User: What chemical problem does this site on a bacterial ribosome-associated protein pose for a nanobody?

Target sequence: MIEFELSSEYIELIKLLKRLQLVESGGQAKLVVDEGYVLLNGEVEYRKRAKIRPGDIIEFDGQKILVK

Starting nanobody: QVQLVESGGGLVQPGGSLRLSCAASGSIFSLVAMGWYRQAPGKQRELVAHITSYGSTDYADSVKGRFTISRDNAKNTVYLQMNSLKPEDTAVYYCNEVILTWDDDTPIATPTPRSWGQGTQVTVSS

Expert: The surface mixes greasy and charged groups, so a binder must cover the former without stranding the latter away from water. A target helix presents Gln28, Leu31, Val32 and Glu35, followed by Tyr37 in a loop. Nearby, two strands carrying Glu59 and Lys64 flank a loop containing Asp61 and Gly62. Numbering is sequential along each chain, with no antibody scheme. Every structure here, and every gain, loss or neutral effect, is a computational estimate rather than a measurement.

User: With the starting nanobody as the reference, what does p.Ser53Gly do in CDR2?

Expert: The modelled interaction gets weaker. Binder Ser53 hydrogen-bonds to target Asp61 through both backbone and side chain, and the mutant cannot be placed reliably. Glycine removes a hydroxyl suited to a carboxylate and may also loosen the loop.

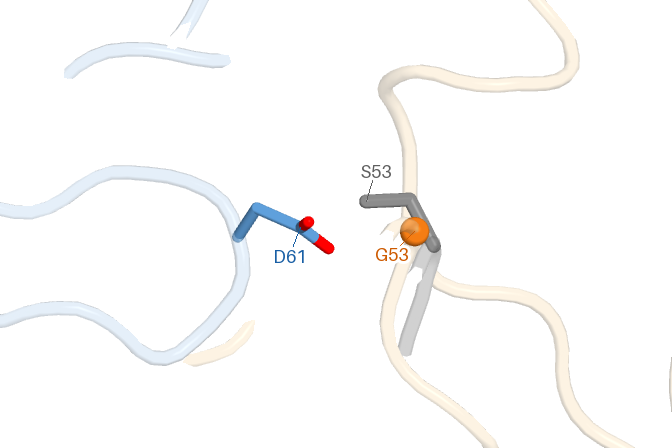
The p.Ser53Gly site beside target Asp61, with the old side chain gray, the new residue orange and the target blue. Each close-up shows one of several predicted models, with close polar atoms joined by dashes; the text goes by what most predictions agree on, which may be fewer bonds.

User: What about p.Ile28Val, p.Val32Ile and p.Tyr54Arg together?

Expert: This mutant ranks lower, and its position on the target is uncertain. In the reference, binder Ile28 covers target Leu31, Val32, Glu35 and Tyr37, binder Val32 meets target Tyr37, and binder Tyr54 rests against target Asp61 and Gln63. Any of the substitutions could disturb that fit.

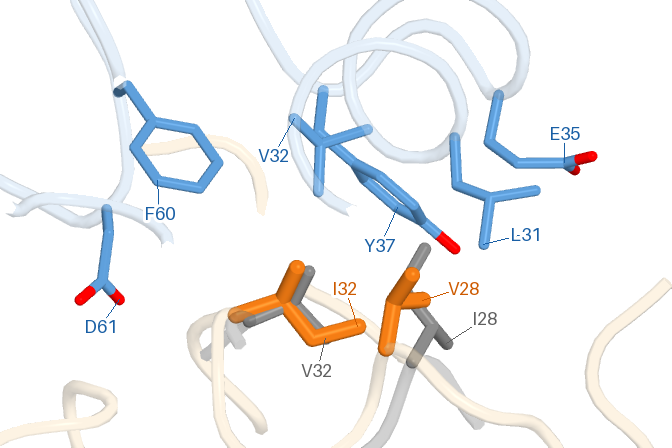
Substitutions p.Ile28Val and p.Val32Ile with target Leu31, Val32, Tyr37 and Asp61.

User: And p.Ser27Gly in CDR1?

Expert: It is predicted to be harmless, with no real gain, so the reference stays. Serine and glycine both just graze target Leu31, suggesting that the hydroxyl contributes little.

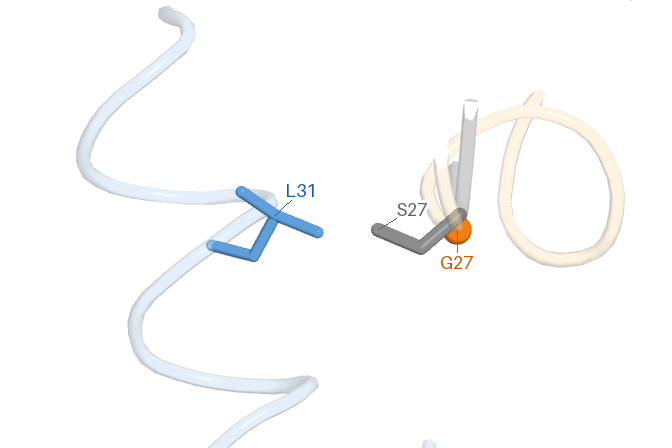
The p.Ser27Gly site near target Leu31.

User: How do p.Glu97Tyr, p.Thr101Ser and p.Ile108Thr fare in CDR3?

Expert: The mutant ranks higher and becomes the reference. Binder Tyr97 lies against target Tyr37, as glutamate did. Binder Ser101 trades threonine's packing against target Leu39 for faint contact with Leu39 and Glu59, while position 108 makes no lasting contact either way. Removing a negative charge near an acidic surface might help, but no substitution can be credited alone.

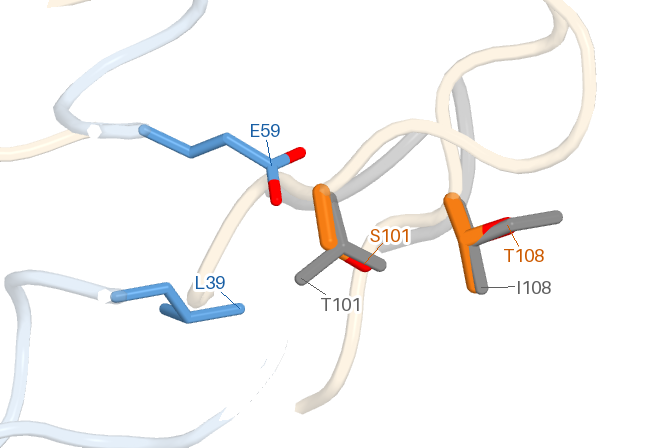
Substitutions p.Thr101Ser and p.Ile108Thr with target Leu39 and Glu59.

User: What happens with p.Leu31Gly in CDR1?

Expert: Binding becomes less likely, by the model. Binder Leu31 sits against target Gln28 and Val32, whereas glycine only skims the area. Binder Ser30 gains hydrogen bonds to target Glu24 and Gln28, and binder Leu100 reaches target Asp61, but these apparently cannot replace leucine's nonpolar bulk.

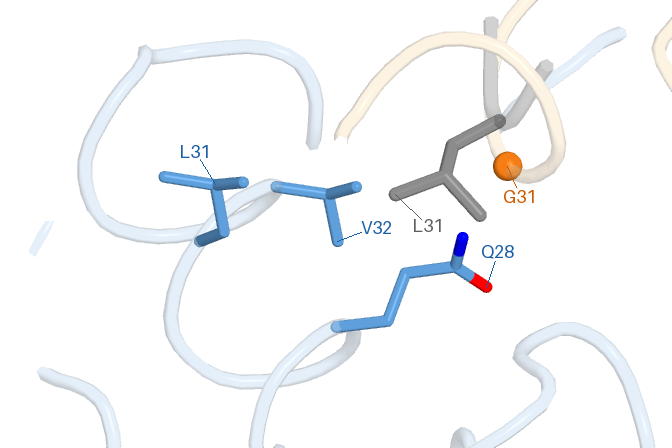
The p.Leu31Gly site facing target Gln28, Leu31 and Val32.

User: Suppose CDR1 takes p.Ser27Tyr, p.Ile28Leu and p.Leu31Thr?

Expert: The combination is predicted to be harmful. Binder Tyr27 now leans on target Leu31, and binder Leu28 adds target Val32 to isoleucine's current contacts. Binder Thr31 leaves target Val32, meets Val23 and Phe60, and hydrogen-bonds to Gln28. These gains do not explain the decline, though losing leucine at 31 may contribute.

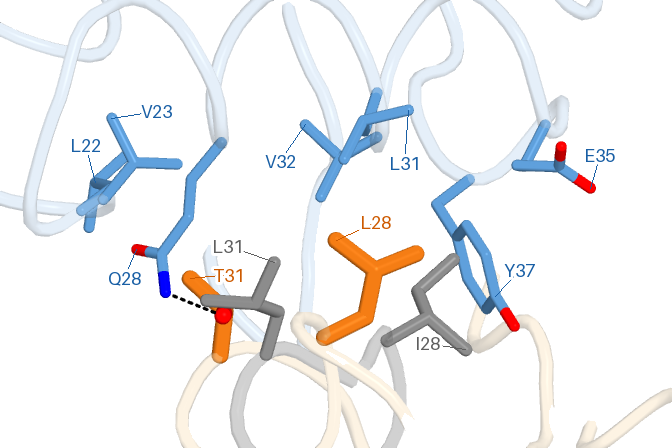
Substitutions p.Leu31Thr and p.Ile28Leu with target Val23, Gln28, Leu31, Val32 and Tyr37.

User: What does p.Trp102Arg do in CDR3?

Expert: The modelled interaction gets far weaker, and no dependable arrangement emerges. Binder Trp102 makes a backbone hydrogen bond to target Glu59 and lies against Lys64. A broad ring suits lysine's hydrocarbon stem, whereas arginine probably supports the loop less well and brings like charges together.

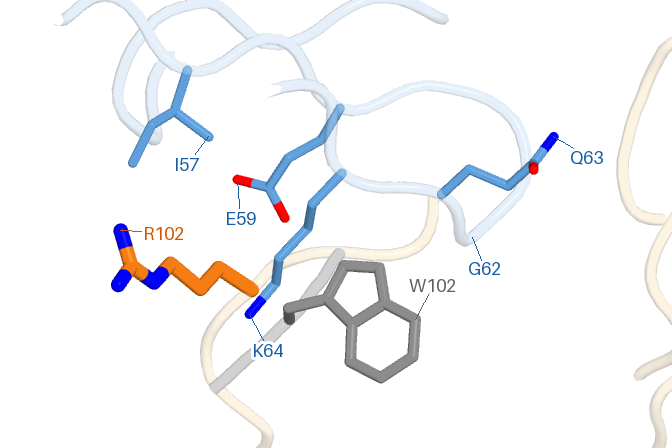
The p.Trp102Arg site among target Glu59, Gly62 and Lys64.

User: And p.Ala33Pro in CDR1?

Expert: This is predicted to be helpful, and the mutant becomes the reference. Binder Ala33 has a backbone hydrogen bond to target Asp61, which proline exchanges for close packing against the same residue. Its compact ring may fit the space while steadying the backbone.

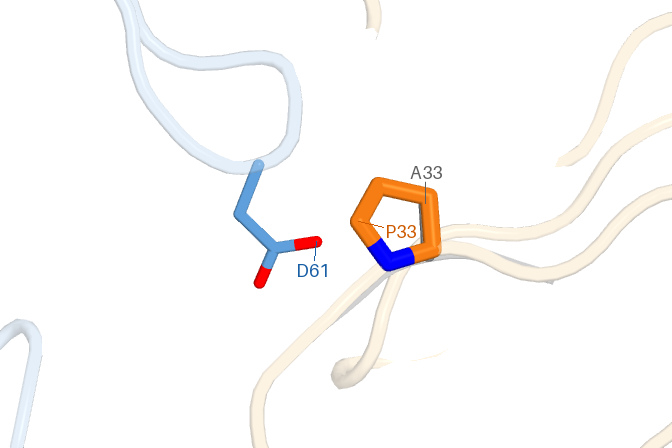
The p.Ala33Pro site beside target Asp61.

User: What about p.Pro107Leu in CDR3?

Expert: The mutant is more likely to bind, by the model, and takes over as the reference. Binder Pro107 has no persistent target contact, and leucine only brushes target Gly62. That hardly explains the gain, which might instead reflect a freer loop backbone.

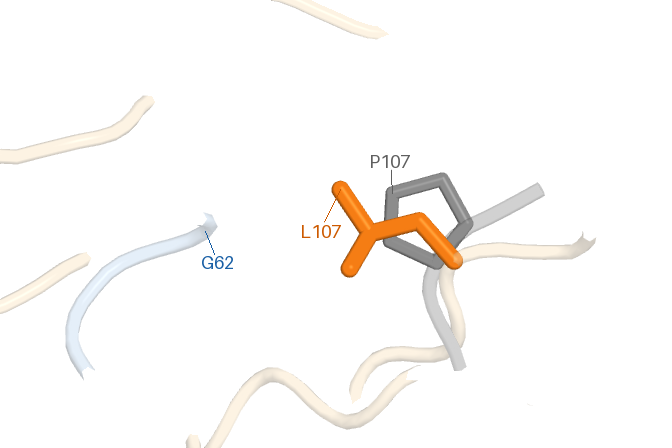
The p.Pro107Leu site near target Gly62.

User: Next door, what does p.Thr106Gly do?

Expert: The ranking is essentially unchanged, and the reference stays. Neither residue keeps contact with the target, so this side chain seems dispensable.

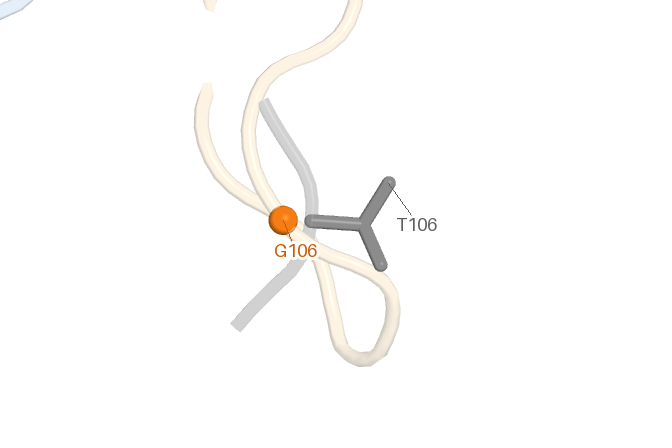
The p.Thr106Gly site, with no target residue close enough to draw.

User: How does p.Pro33Phe fare?

Expert: It ranks far lower. Binder Pro33 nestles against target Asp61, but with phenylalanine the model finds no convincing complex. A site that accepts alanine and proline probably lacks room for an aromatic ring.

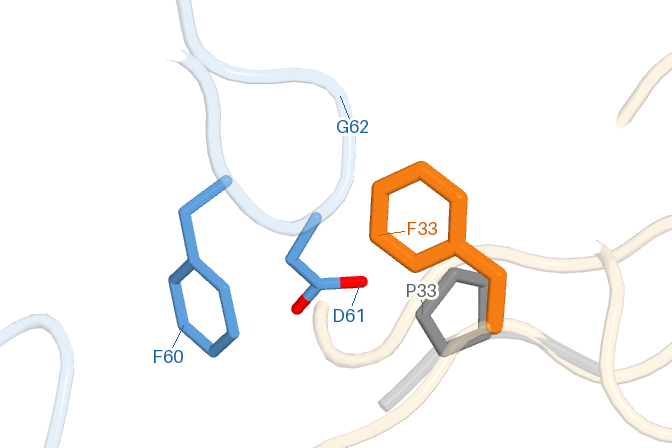
Substitution p.Pro33Phe, laid onto the reference's pose, with target Phe60, Asp61 and Gly62.

User: What of p.Leu31Val, p.Thr52Ser and p.Thr112Glu, one in each CDR?

Expert: Together they weaken the modelled interaction. Binder Val31 keeps target Gln28 but swaps Val32 for Val23 and Glu24. Binder Ser52 retains little of threonine's contact with target Asp61, and binder Glu112 loses threonine's contact with target Tyr37. CDR1 gains hydrogen bonds elsewhere, although binder Ile28 leaves target Glu35. Thinner packing is a plausible cause, but the three effects cannot be separated.

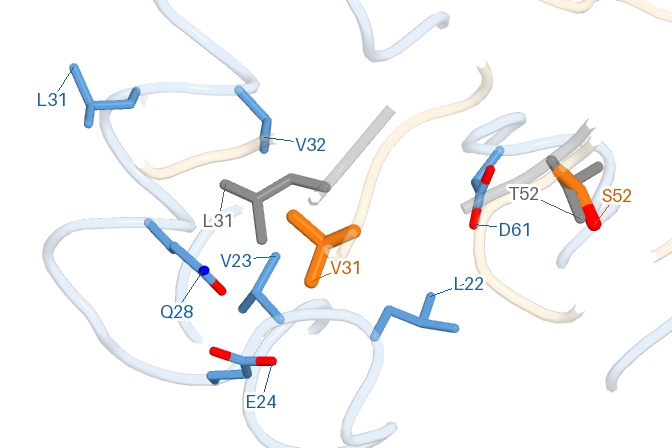
Substitutions p.Leu31Val and p.Thr52Ser with target Val23, Glu24, Gln28, Val32 and Asp61.

User: And p.Ser27Met, p.Val32Thr and p.Ser101Gly?

Expert: By the model, this mutant is far less likely to bind, and its placement is unresolved. In the reference, binder Ser27 and Ser101 make only glancing contacts, while binder Val32 presses against target Tyr37. Threonine puts a hydroxyl into that nonpolar contact, a possible cost, though the other substitutions may matter too.

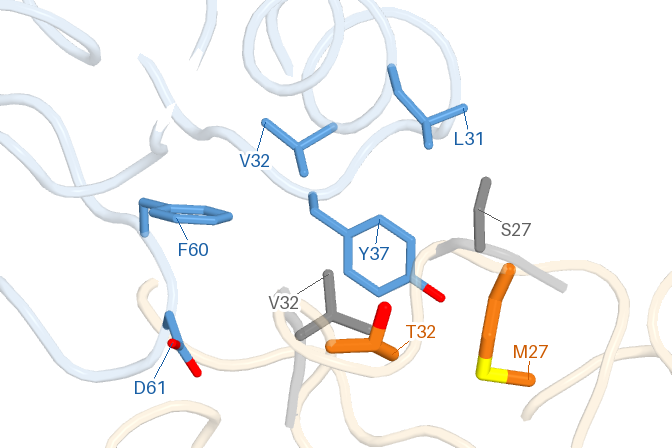
Substitutions p.Val32Thr and p.Ser27Met, laid onto the reference's pose, with target Leu31, Val32 and Tyr37.

User: What does p.Tyr97Met do?

Expert: Its predicted effect is neutral, so the reference keeps tyrosine. Binder Tyr97 by now only grazes target Tyr37, and methionine sits more closely against it without benefit. An aromatic ring seems unnecessary here.

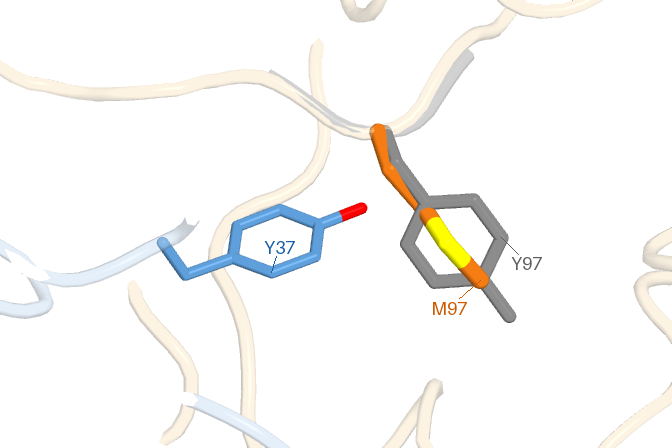
The p.Tyr97Met site beside target Tyr37.

User: What about p.Pro33Arg?

Expert: It is predicted to be very harmful. Proline's contact with target Asp61 gives way to a complex the model cannot settle on. Arginine could in principle pair with aspartate but, like phenylalanine, is probably too large for this spot.

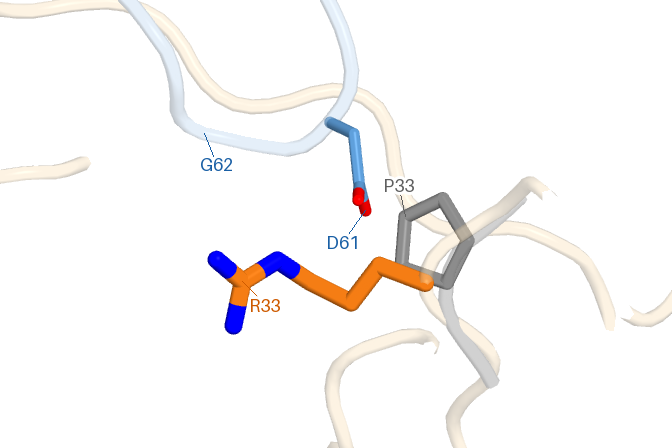
The p.Pro33Arg site with target Asp61 and Gly62.

User: How do p.Ser53Asp, p.Ile99Asp and p.Arg114Ser fare?

Expert: The mutant ranks far lower, with no trustworthy placement. In the reference, binder Ser53 hydrogen-bonds to target Asp61, binder Ile99 covers target Tyr37, and binder Arg114 forms a salt bridge with target Glu35. The substitutions set acid beside acid, charge a nonpolar contact and remove an ion pair. Each could hurt, but their shares are unknown.

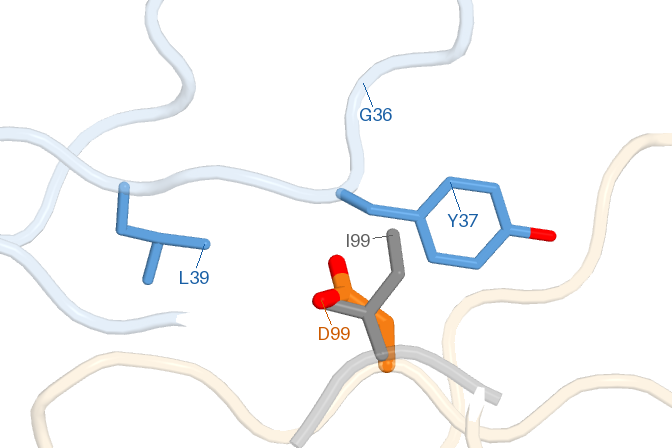
Substitution p.Ile99Asp, laid onto the reference's pose, with target Gly36, Tyr37 and Leu39.

User: Which design comes out best overall?

Expert: The one carrying p.Ala33Pro, p.Glu97Tyr, p.Thr101Ser, p.Pro107Leu and p.Ile108Thr. It ranks far higher than the start, though its predicted interface is only moderately certain.

Final nanobody: QVQLVESGGGLVQPGGSLRLSCAASGSIFSLVPMGWYRQAPGKQRELVAHITSYGSTDYADSVKGRFTISRDNAKNTVYLQMNSLKPEDTAVYYCNYVILSWDDDTLTATPTPRSWGQGTQVTVSS

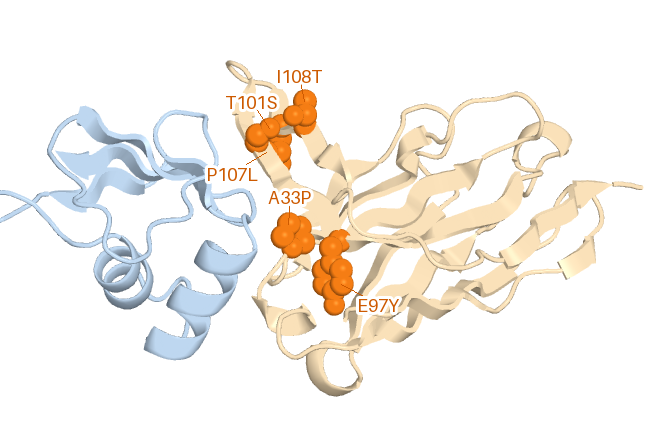
The final complex, with the target pale blue, the binder pale orange and side chains that differ from the start as orange spheres.

User: So what does this target want from a binder?

Expert: The predictions favor a close fit around target Asp61, with compact proline at binder position 33 and hydrogen-bonding serine at 53, supported by binder Thr52 and Tyr54. They also favor tryptophan at 102 against target Glu59 and Lys64, and leucine at 31 against the target helix. Leucine at 107 is preferred to proline, for unclear reasons.

Binder Ile28, Val32, Ile99 and Thr112 cover target Tyr37 with largely nonpolar surface, and binder Arg114 pairs with target Glu35. These look worth keeping, although they change only in combinations. Binder positions 27 and 106 tolerate glycine, and 97 accepts tyrosine or methionine.

The predictions disfavor bulk at binder position 33, glycine at 31 or 53, arginine at 102 and, less certainly, new acids facing target Asp61 or Tyr37.